# A nanobody against an Xre family antitoxin

The target was an Xre family antitoxin component of a toxin-antitoxin system from Bacteroidaceae, possibly a single domain of the protein.

Target sequence: MKTICATMDVMPTSVYRLESGTNNFNLKLLMNYLNAINARIVLSSANKSSVVFSDYEQFIDWLIQTRTQVSYTQRILAEKTGITHVTIANIESKKNVVTIDYFLKIIEVLNYELNIESI

Starting nanobody (VHH) sequence: DVQLVESGGGSVQAGGSLRLSCAASGKTLSDYAIGWFRQAPGKEREGVAAGLPDRNFYYYADSVKGRFTVSLDNAENTVYLQMNSLKPEDTALYYCAAGKSTGAIILNEDFYKYWGQGTQVTVSS

A model of the two together, with the target as the first chain:
């Protein structure tokens, strides 16, 4: 994280919130920052799947597909994450960019862990 | 339906290079997610590399990162795995696999529906 701050001169407070796990920073901005430092998000599951996205839109497509595969409606996902159904719907329709705190809740409910890896 | 045929395997000294080919027929590989997997004797098959050729977007396992490179030749409908700085632990049967593109790279063999027969790579010390 300290190296991330030094590379991206724009958001020390946002990086601090990410390190502490209390983030209002959005996922698209995080992905742009990581790309700038030649890094990326990797999602890992218990079955040793590694999932990597080319861009933010691919995360949204993956989210819809993944929750559907486990028979979760938007309402069920909302209930399990504690995020409102309207907010889930707006995230999936790309009307809103998901914040890091909501992103972390969503992937946890879907049984994925966040990793950051160098490209 | 896609048919995949690997070639290019063989024996090489440690530090050497090999290029594996995965030729496809039936469908254009650019419409698919492509994976390379390997299985060493007595071990489970593991993902080596995967990618979305239409986006030139690839992911590599830590054990091969910086040494292996995937590329696509659209004209030949062939995916390549360039393997440099080979080590004895790279000895394995290498498989090419294809699955329907979802826009994400998934390094898990269960995702891939179509598989080649495998090509043997042996790296001697």
């Amino acid at each position: 994280m300290k190296t991330i701050c030094a590379t991206m001169d724009v958001m020390p407070t946002s990086v601090y919130r990410l390190e502490s796990g209390t983030n209002n920073f959005n996922l698209k901005l995080l992905m742009n920052y990581l790309n700038a430092i030649n890094a990326r998000i990797v999602l890992s599951s218990a079955n040793k799947s590694s999932v990597v996205f080319s861009d933010y839109e691919q995360f949204i497509d993956w989210l819809i597909q993944t929750r559907t595969q486990v028979s979760y409606t938007q309402r069920i996902l909302a209930e399990k994450t504690g995020i409102t159904h309207v907010t889930i719907a707006n995230i999936e329709s790309k009307k809103n960019v998901v914040t890091i705190d909501y992103f972390l809740k969503i992937i946890e409910v879907l049984n994925y862990e966040l990793n950051i890896e160098s490209i | 339906d896609v048919q995949l045929v690997e070639s290019g395997g063989g024996s090489v000294q440690a530090g050497g290079s090999l290029r594996l080919s995965c030729a496809a027929s039936g469908k254009t590989l650019s419409d698919y997610a492509i994976g390379w997997f390997r299985q060493a004797p007595g071990k489970e098959r593991e993902g080596v590399a995967a990618g979305l050729p239409d986006r030139n977007f690839y992911y590599y396992a830590d054990s091969v990162k910086g040494r292996f490179t995937v590329s696509l030749d659209n004209a030949e409908n062939t995916v390549y795995l360039q393997m440099n700085s080979l080590k004895p632990e790279d000895t394995a049967l290498y498989y090419c696999a294809a699955g329907k593109s979802t826009g994400a790279i998934i390094l898990n063999e269960d995702f891939y529906k179509y598989w080649g027969q495998g090509t043997q790579v042996t790296v001697s010390s």

Both chains are numbered sequentially, without an antibody numbering scheme. The site on the target ran from a strand (Ser49 to Val51) through a loop (Val52 to Asp55) onto a helical surface bearing Gln58, Asp61, Trp62, Gln65 and Gln69. It also took in the strand residues Arg40, Val42 and Glu117. The binder's CDR3 paired backbone to backbone with target Ser50 and Val52, while its CDR2 covered the loop and reached target Arg40.

Every structure and outcome here came from computational prediction, and none was measured in an experiment. Each variant was built on the best design so far, the incumbent, and compared with it. All changes were in the binder.

## The target's strand and loop, Ser49 to Asp55

Changing Phe57 to Leu was predicted to weaken binding, so the starting design remained the incumbent. In CDR2, the phenyl ring had rested against target Val52, Phe53 and Ser54. The variant could not be placed reliably on the target, leaving its contacts unknown. Leucine is also hydrophobic, but it probably could not cover this loop as a broad, flat ring did.

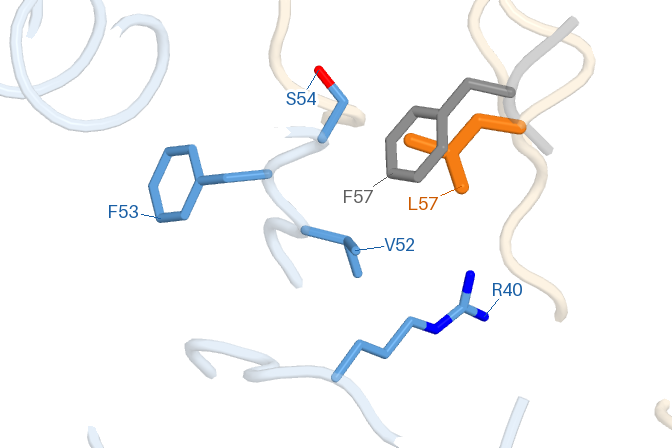
Phe57 to Leu, with the old side chain in gray, the new one in orange, and target Arg40, Val52, Phe53 and Ser54 in blue. Dashes in these pictures mark polar contacts in a single prediction; only those that persist from model to model count as bonds in the text.

With Thr102 to Arg, Ile105 to Leu and Leu107 to Pro together in CDR3, the modelled interaction got weaker, and none was kept. Binder Thr102 had only grazed target Gln58 and Gln65, whereas Ile105 and Leu107 had made the backbone hydrogen bonds to target Val52 and Ser50. Proline lacks an amide hydrogen and could have disrupted that pairing. With simultaneous changes and no dependable pose, this remained an inference.

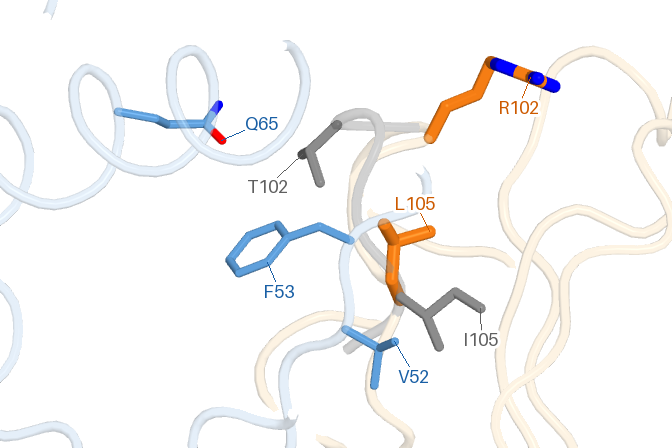
Ile105 to Leu and Thr102 to Arg, laid onto the earlier design's pose, with target Val52, Phe53 and Gln65.

The variant carrying Tyr59 to His and Ile105 to Val was predicted to bind more tightly and became the incumbent. In CDR2, the tyrosine had lain against target Arg40, Val42, Val52 and Glu117, hydrogen bonding to the glutamate. The smaller histidine still met target Val42 and Val52 and formed a hydrogen bond to Ser50. Binder Val105 kept the backbone bond to target Val52 and now also packed against it, while binder Arg55 lost its packing with target Gln58. Smaller side chains may have fitted the strand better, but neither change could be credited alone.

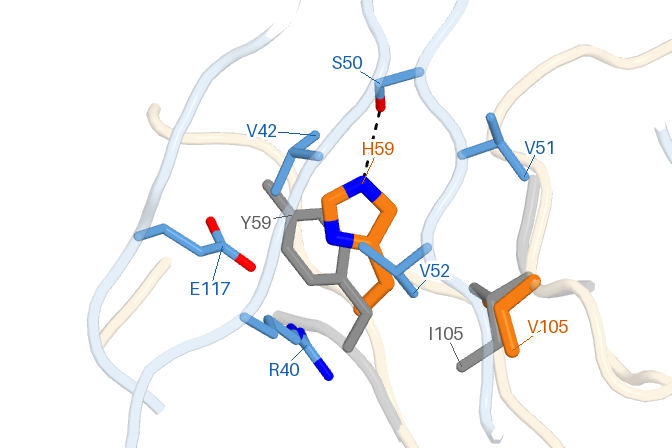
Tyr59 to His and Ile105 to Val, with target Arg40, Val42, Ser50, Val51, Val52 and Glu117.

For Ile106 to Thr, the predicted effect was positive, and the change was carried forward. Both side chains sat against target Val51, but threonine added a hydrogen bond to the backbone of target Ser50. With a methyl group and a hydroxyl, it plausibly suited a spot offering both nonpolar surface and polar backbone. Elsewhere, binder Ala104 and Phe111 gained contact with target Trp62, and the salt bridge from binder Arg55 to target Asp55, seen at the start, appeared again. Framework Lys65 lost its hydrogen bond to the backbone of target Ser118.

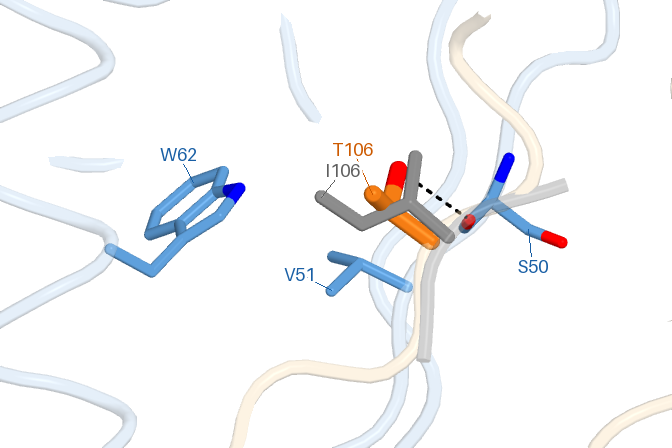
Ile106 to Thr, with target Ser50, Val51 and Trp62.

Leu52 to Phe with Leu107 to Ser made predicted binding much weaker, and the incumbent stood. Binder Leu52, in CDR2, had only brushed target Ser54, and Leu107 had paired with the backbone of target Ser50. Serine can make the same backbone bond, and no trustworthy complex emerged, so the contacts did not identify the cause.

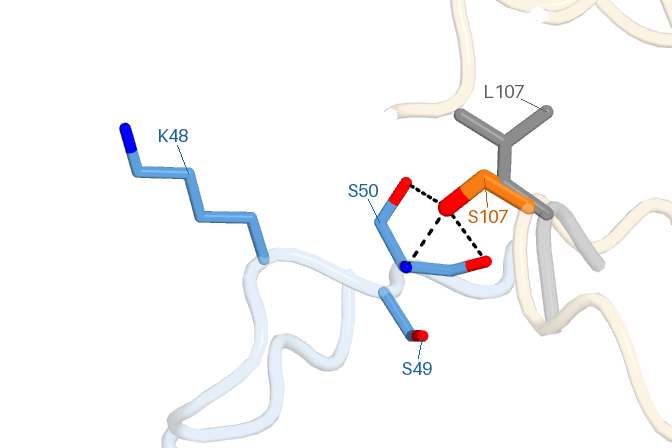
Leu107 to Ser, with target Lys48, Ser49 and Ser50.

The combination of Phe57 to Met and Phe111 to Thr was predicted to weaken binding greatly and was dropped. It removed one aromatic ring from the target loop and another, in CDR3, from target Trp62, Gln65 and Gln69. The variant's placement was uncertain. A flexible methionine and a short threonine may each have offered poorer packing, but their effects could not be separated.

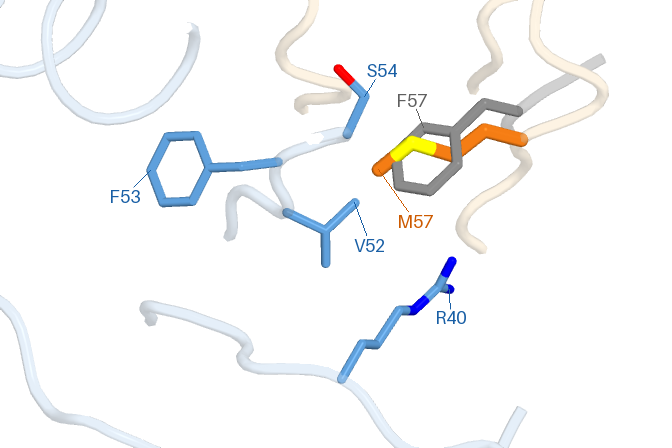
Phe57 to Met, with target Arg40, Val52, Phe53 and Ser54.

When Phe57 to Leu was paired with His59 to Ser, the modelled interaction got far weaker, and neither was retained. Besides losing the ring over the target loop, the binder lost the histidine that had hydrogen bonded to target Ser50 and rested on Ser50 and Val52. Serine was perhaps too short to do the same, though there was no reliable structure to check.

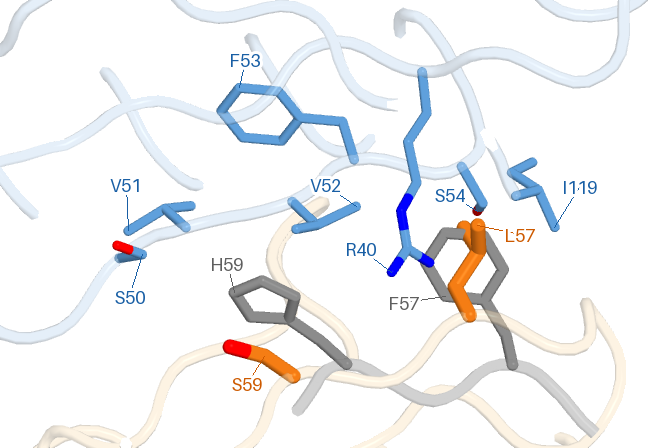
Phe57 to Leu and His59 to Ser, with target Arg40, Ser50 to Ser54, and Ile119.

## Where the target's loop meets its helix

Arg55 to Trp, Ala104 to Leu and Phe111 to Met together had a strongly negative predicted effect, leaving the incumbent in place. Binder Arg55 had hydrogen bonded to target Ser54 and formed a salt bridge with Asp55, which neutral tryptophan cannot do. In CDR3, Ala104 had touched target Phe53 and Trp62, and Phe111 had lain on the helix. With the pose unresolved, no single change could be blamed.

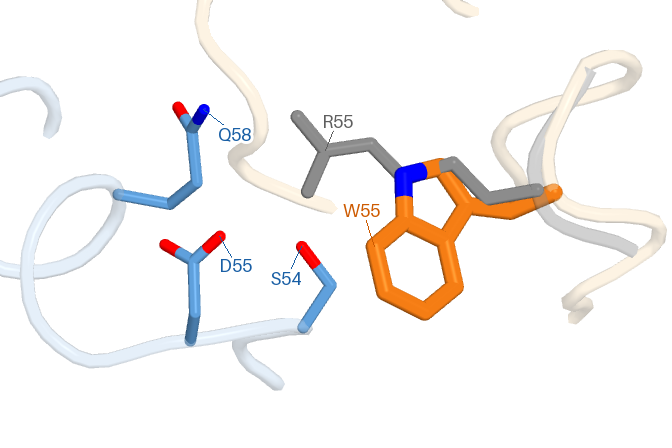
Arg55 to Trp, laid onto the earlier design's pose, with target Ser54, Asp55 and Gln58.

Changing Ala104 to Phe alone was predicted to strengthen binding, giving a new incumbent. Alanine's methyl had reached only target Phe53 and Trp62. The ring kept those neighbours and extended to target Val51, Asp61 and Gln65, apparently filling a partly aromatic hollow between strand and helix. The gain came even though binder Arg55 lost its salt bridge and binder Val105 its packing against target Val52.

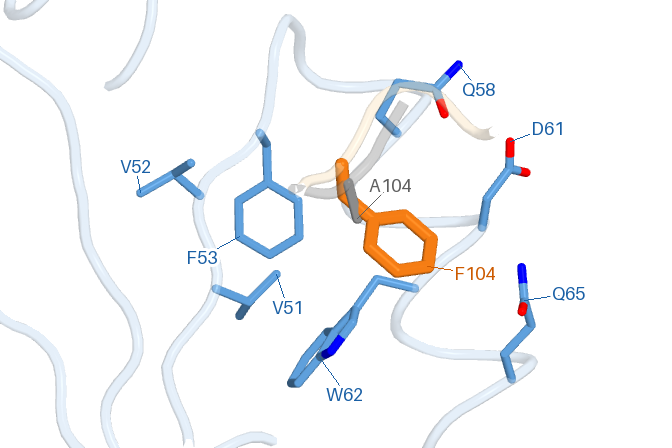
Ala104 to Phe, with target Val51, Val52, Phe53, Gln58, Asp61, Trp62 and Gln65.

With Phe57 to Val, predicted binding was much weaker, so phenylalanine stayed. Where the ring had covered target Val52, Phe53 and Ser54, valine made only glancing contact with target Arg40, Val52 and Ser54. Like the leucine result, this suggested that the loop called for reach and shape as well as hydrophobicity.

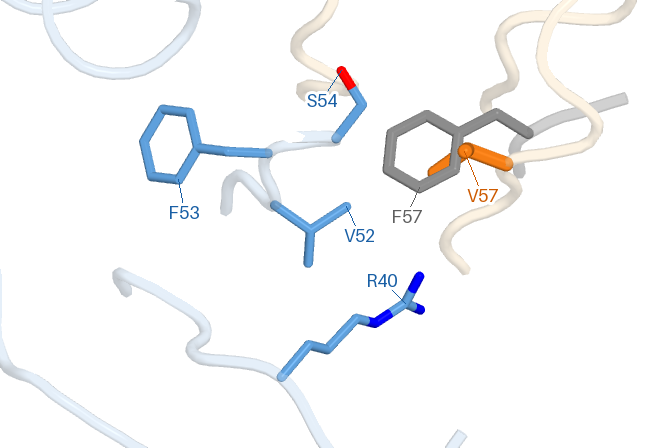
Phe57 to Val, with target Arg40, Val52, Phe53 and Ser54.

Asn108 to Asp left predicted binding essentially unchanged and was not adopted. This CDR3 asparagine had rested against target Ser49, while aspartate lightly skimmed target Ser49 and Gln69. The position seemed peripheral enough to tolerate a negative charge of similar size.

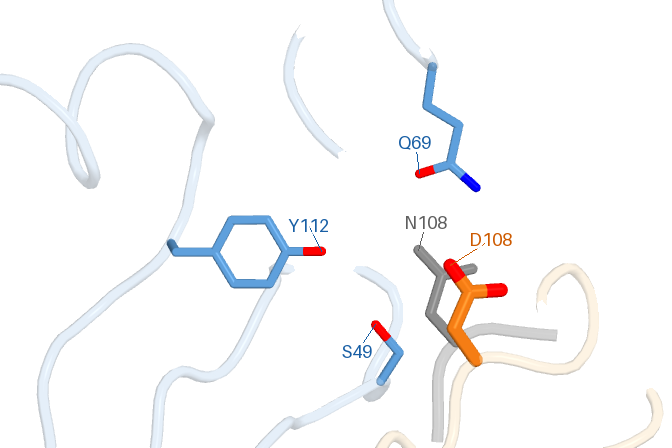
Asn108 to Asp, with target Ser49, Gln69 and Tyr112.

The Phe104 to Ser variant was predicted to bind far more weakly and was discarded. No convincing pose was found for it. A small, polar serine presumably left empty the space that the ring had occupied among target Val51, Phe53 and Trp62.

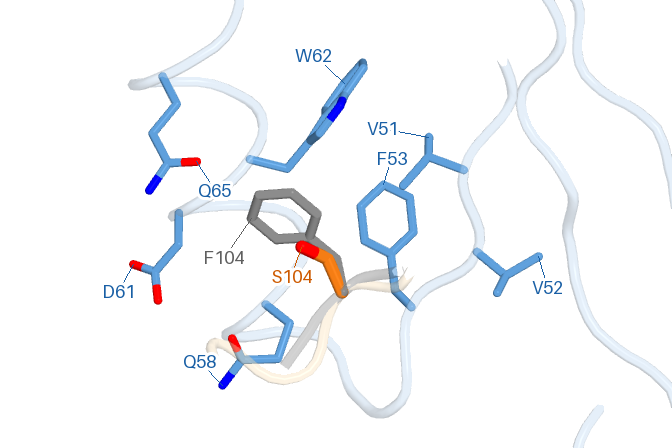
Phe104 to Ser, with target Val51, Val52, Phe53, Gln58, Asp61, Trp62 and Gln65.

After Phe104 to Met, the modelled interaction also got much weaker, and the incumbent held. Methionine is sizeable and nonpolar, yet this variant too lacked a well-defined position on the target. A rigid aromatic face probably matched target Phe53 and Trp62 better than a flexible chain could.

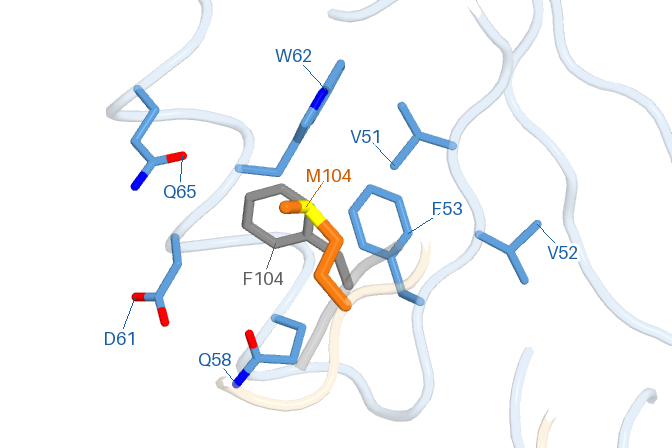
Phe104 to Met, with target Val51, Val52, Phe53, Gln58, Asp61, Trp62 and Gln65.

## Around target Val52 and along the helix

Asp31 to Ser with His59 to Tyr had a large negative predicted effect, and both were set aside. Position 31, in CDR1, made no consistent contact with the target in either form. The restored tyrosine lay against target Val42, Ser50 and Val52 and exchanged histidine's hydrogen bond to target Ser50 for one to Glu117. This fitted a preference for histidine, but both comparisons of these two residues included another change.

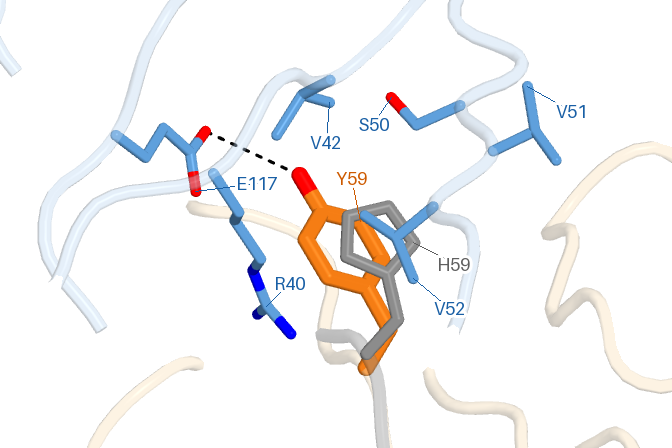
His59 to Tyr, with target Arg40, Val42, Ser50, Val51, Val52 and Glu117.

Combining Phe57 to Gln, Val105 to Ile and Thr106 to Arg made predicted binding far weaker, so none was carried on. The ring over the target loop became a polar amide, and the residue paired with target Val52 grew. A long, charged arginine replaced the threonine that had fitted target Ser50 and Val51. Any of these could have mattered, and the modelled complex was too uncertain to tell.

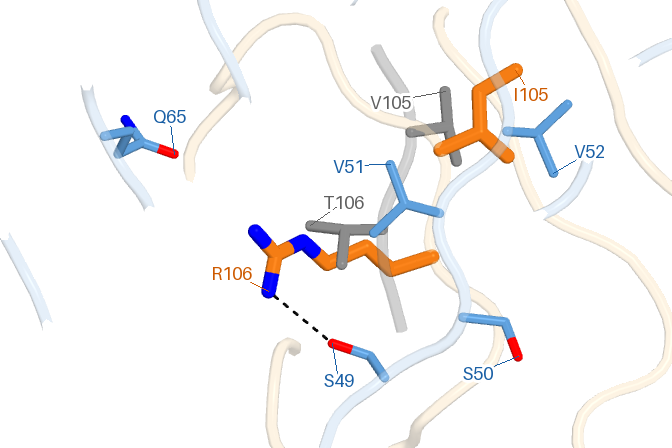
Thr106 to Arg and Val105 to Ile, with target Ser49, Ser50, Val51, Val52 and Gln65.

Val105 to Thr was predicted to weaken binding sharply, and valine was retained. The backbone bond to target Val52 survived, and binder Lys65 regained its bond to the backbone of target Ser118, so the contacts did not explain the loss. Since the two side chains have nearly the same shape, one possibility was the cost of placing a hydroxyl near nonpolar target Val52.

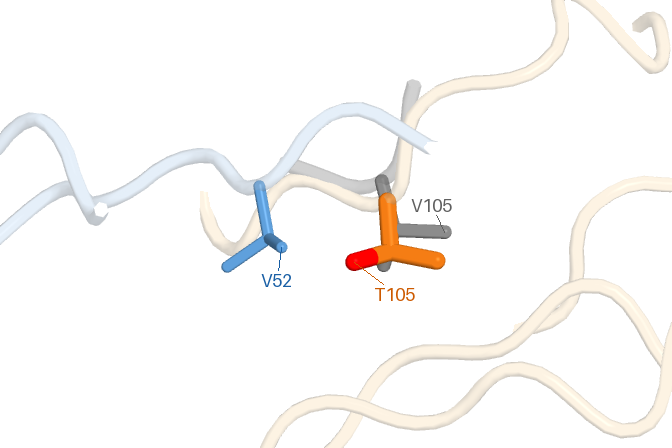
Val105 to Thr, with target Val52.

With Gly99 to Asp, Thr102 to Ile and Gly103 to Ser in CDR3, the modelled interaction got stronger, and all three were kept. Position 99 had no stable target contact before or after. Position 102 stayed marginal, its light touch shifting from target Gln58 and Gln65 to Asp61 and Gln65. Binder Gly103 had hydrogen bonded through its backbone to target Ser54 and Gln58. Serine gave up the former, kept the latter and bonded to target Asp61 through both backbone and hydroxyl.

The backbone of binder Ser101 also gained a bond to target Gln65, binder Arg55 recovered its salt bridge, and binder Val105 again packed against target Val52. The new bonds to the helix may have helped, as may a loop stiffened by replacing glycines, but no variant isolated these changes.

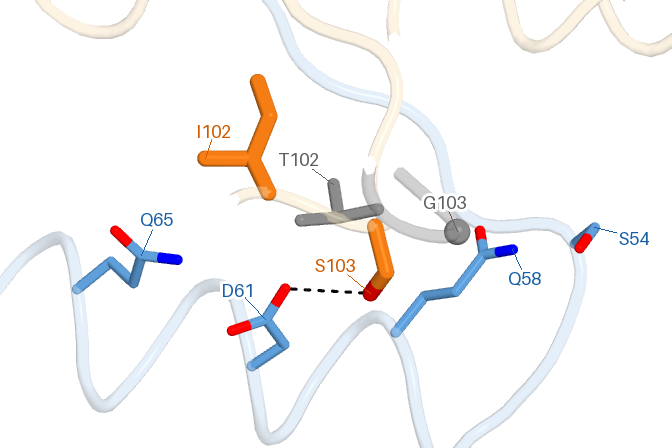
Gly103 to Ser and Thr102 to Ile, with target Ser54, Gln58, Asp61 and Gln65.

## The interface as a whole

That variant was the best overall and was predicted to bind far more tightly than the starting nanobody. It carried Tyr59 to His, Gly99 to Asp, Thr102 to Ile, Gly103 to Ser, Ala104 to Phe, Ile105 to Val and Ile106 to Thr, and its interface was modelled with confidence.

Final sequence: DVQLVESGGGSVQAGGSLRLSCAASGKTLSDYAIGWFRQAPGKEREGVAAGLPDRNFYHYADSVKGRFTVSLDNAENTVYLQMNSLKPEDTALYYCAADKSISFVTLNEDFYKYWGQGTQVTVSS

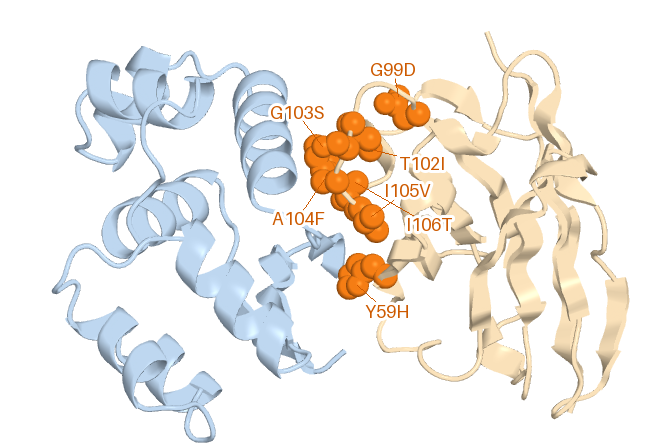
The whole final complex, with the target in pale blue, the binder in pale orange and side chains that differ from the start as orange spheres.

The predictions favored a binder whose backbone at positions 105 and 107 paired with target Val52 and Ser50, supported by two aromatic rings: Phe57 over the target loop and Phe104 beside target Phe53 and Trp62. Along the paired stretch, they favored a compact, nonpolar valine at 105 and a threonine at 106 that could both pack and hydrogen bond. Binder His59 and Ser103 supplied hydrogen bonds to target Ser50 and Asp61, binder Arg55 a positive charge for target Asp55, and binder Phe111 packing on the helix, although the evidence for these came only from combined changes.

Binder position 108 tolerated aspartate, while proline and serine at 107 appeared only in combinations with weaker predicted binding. Above all, the predictions argued against replacing the ring at 57 or 104 with a smaller, polar or flexible side chain, and against putting a hydroxyl at 105.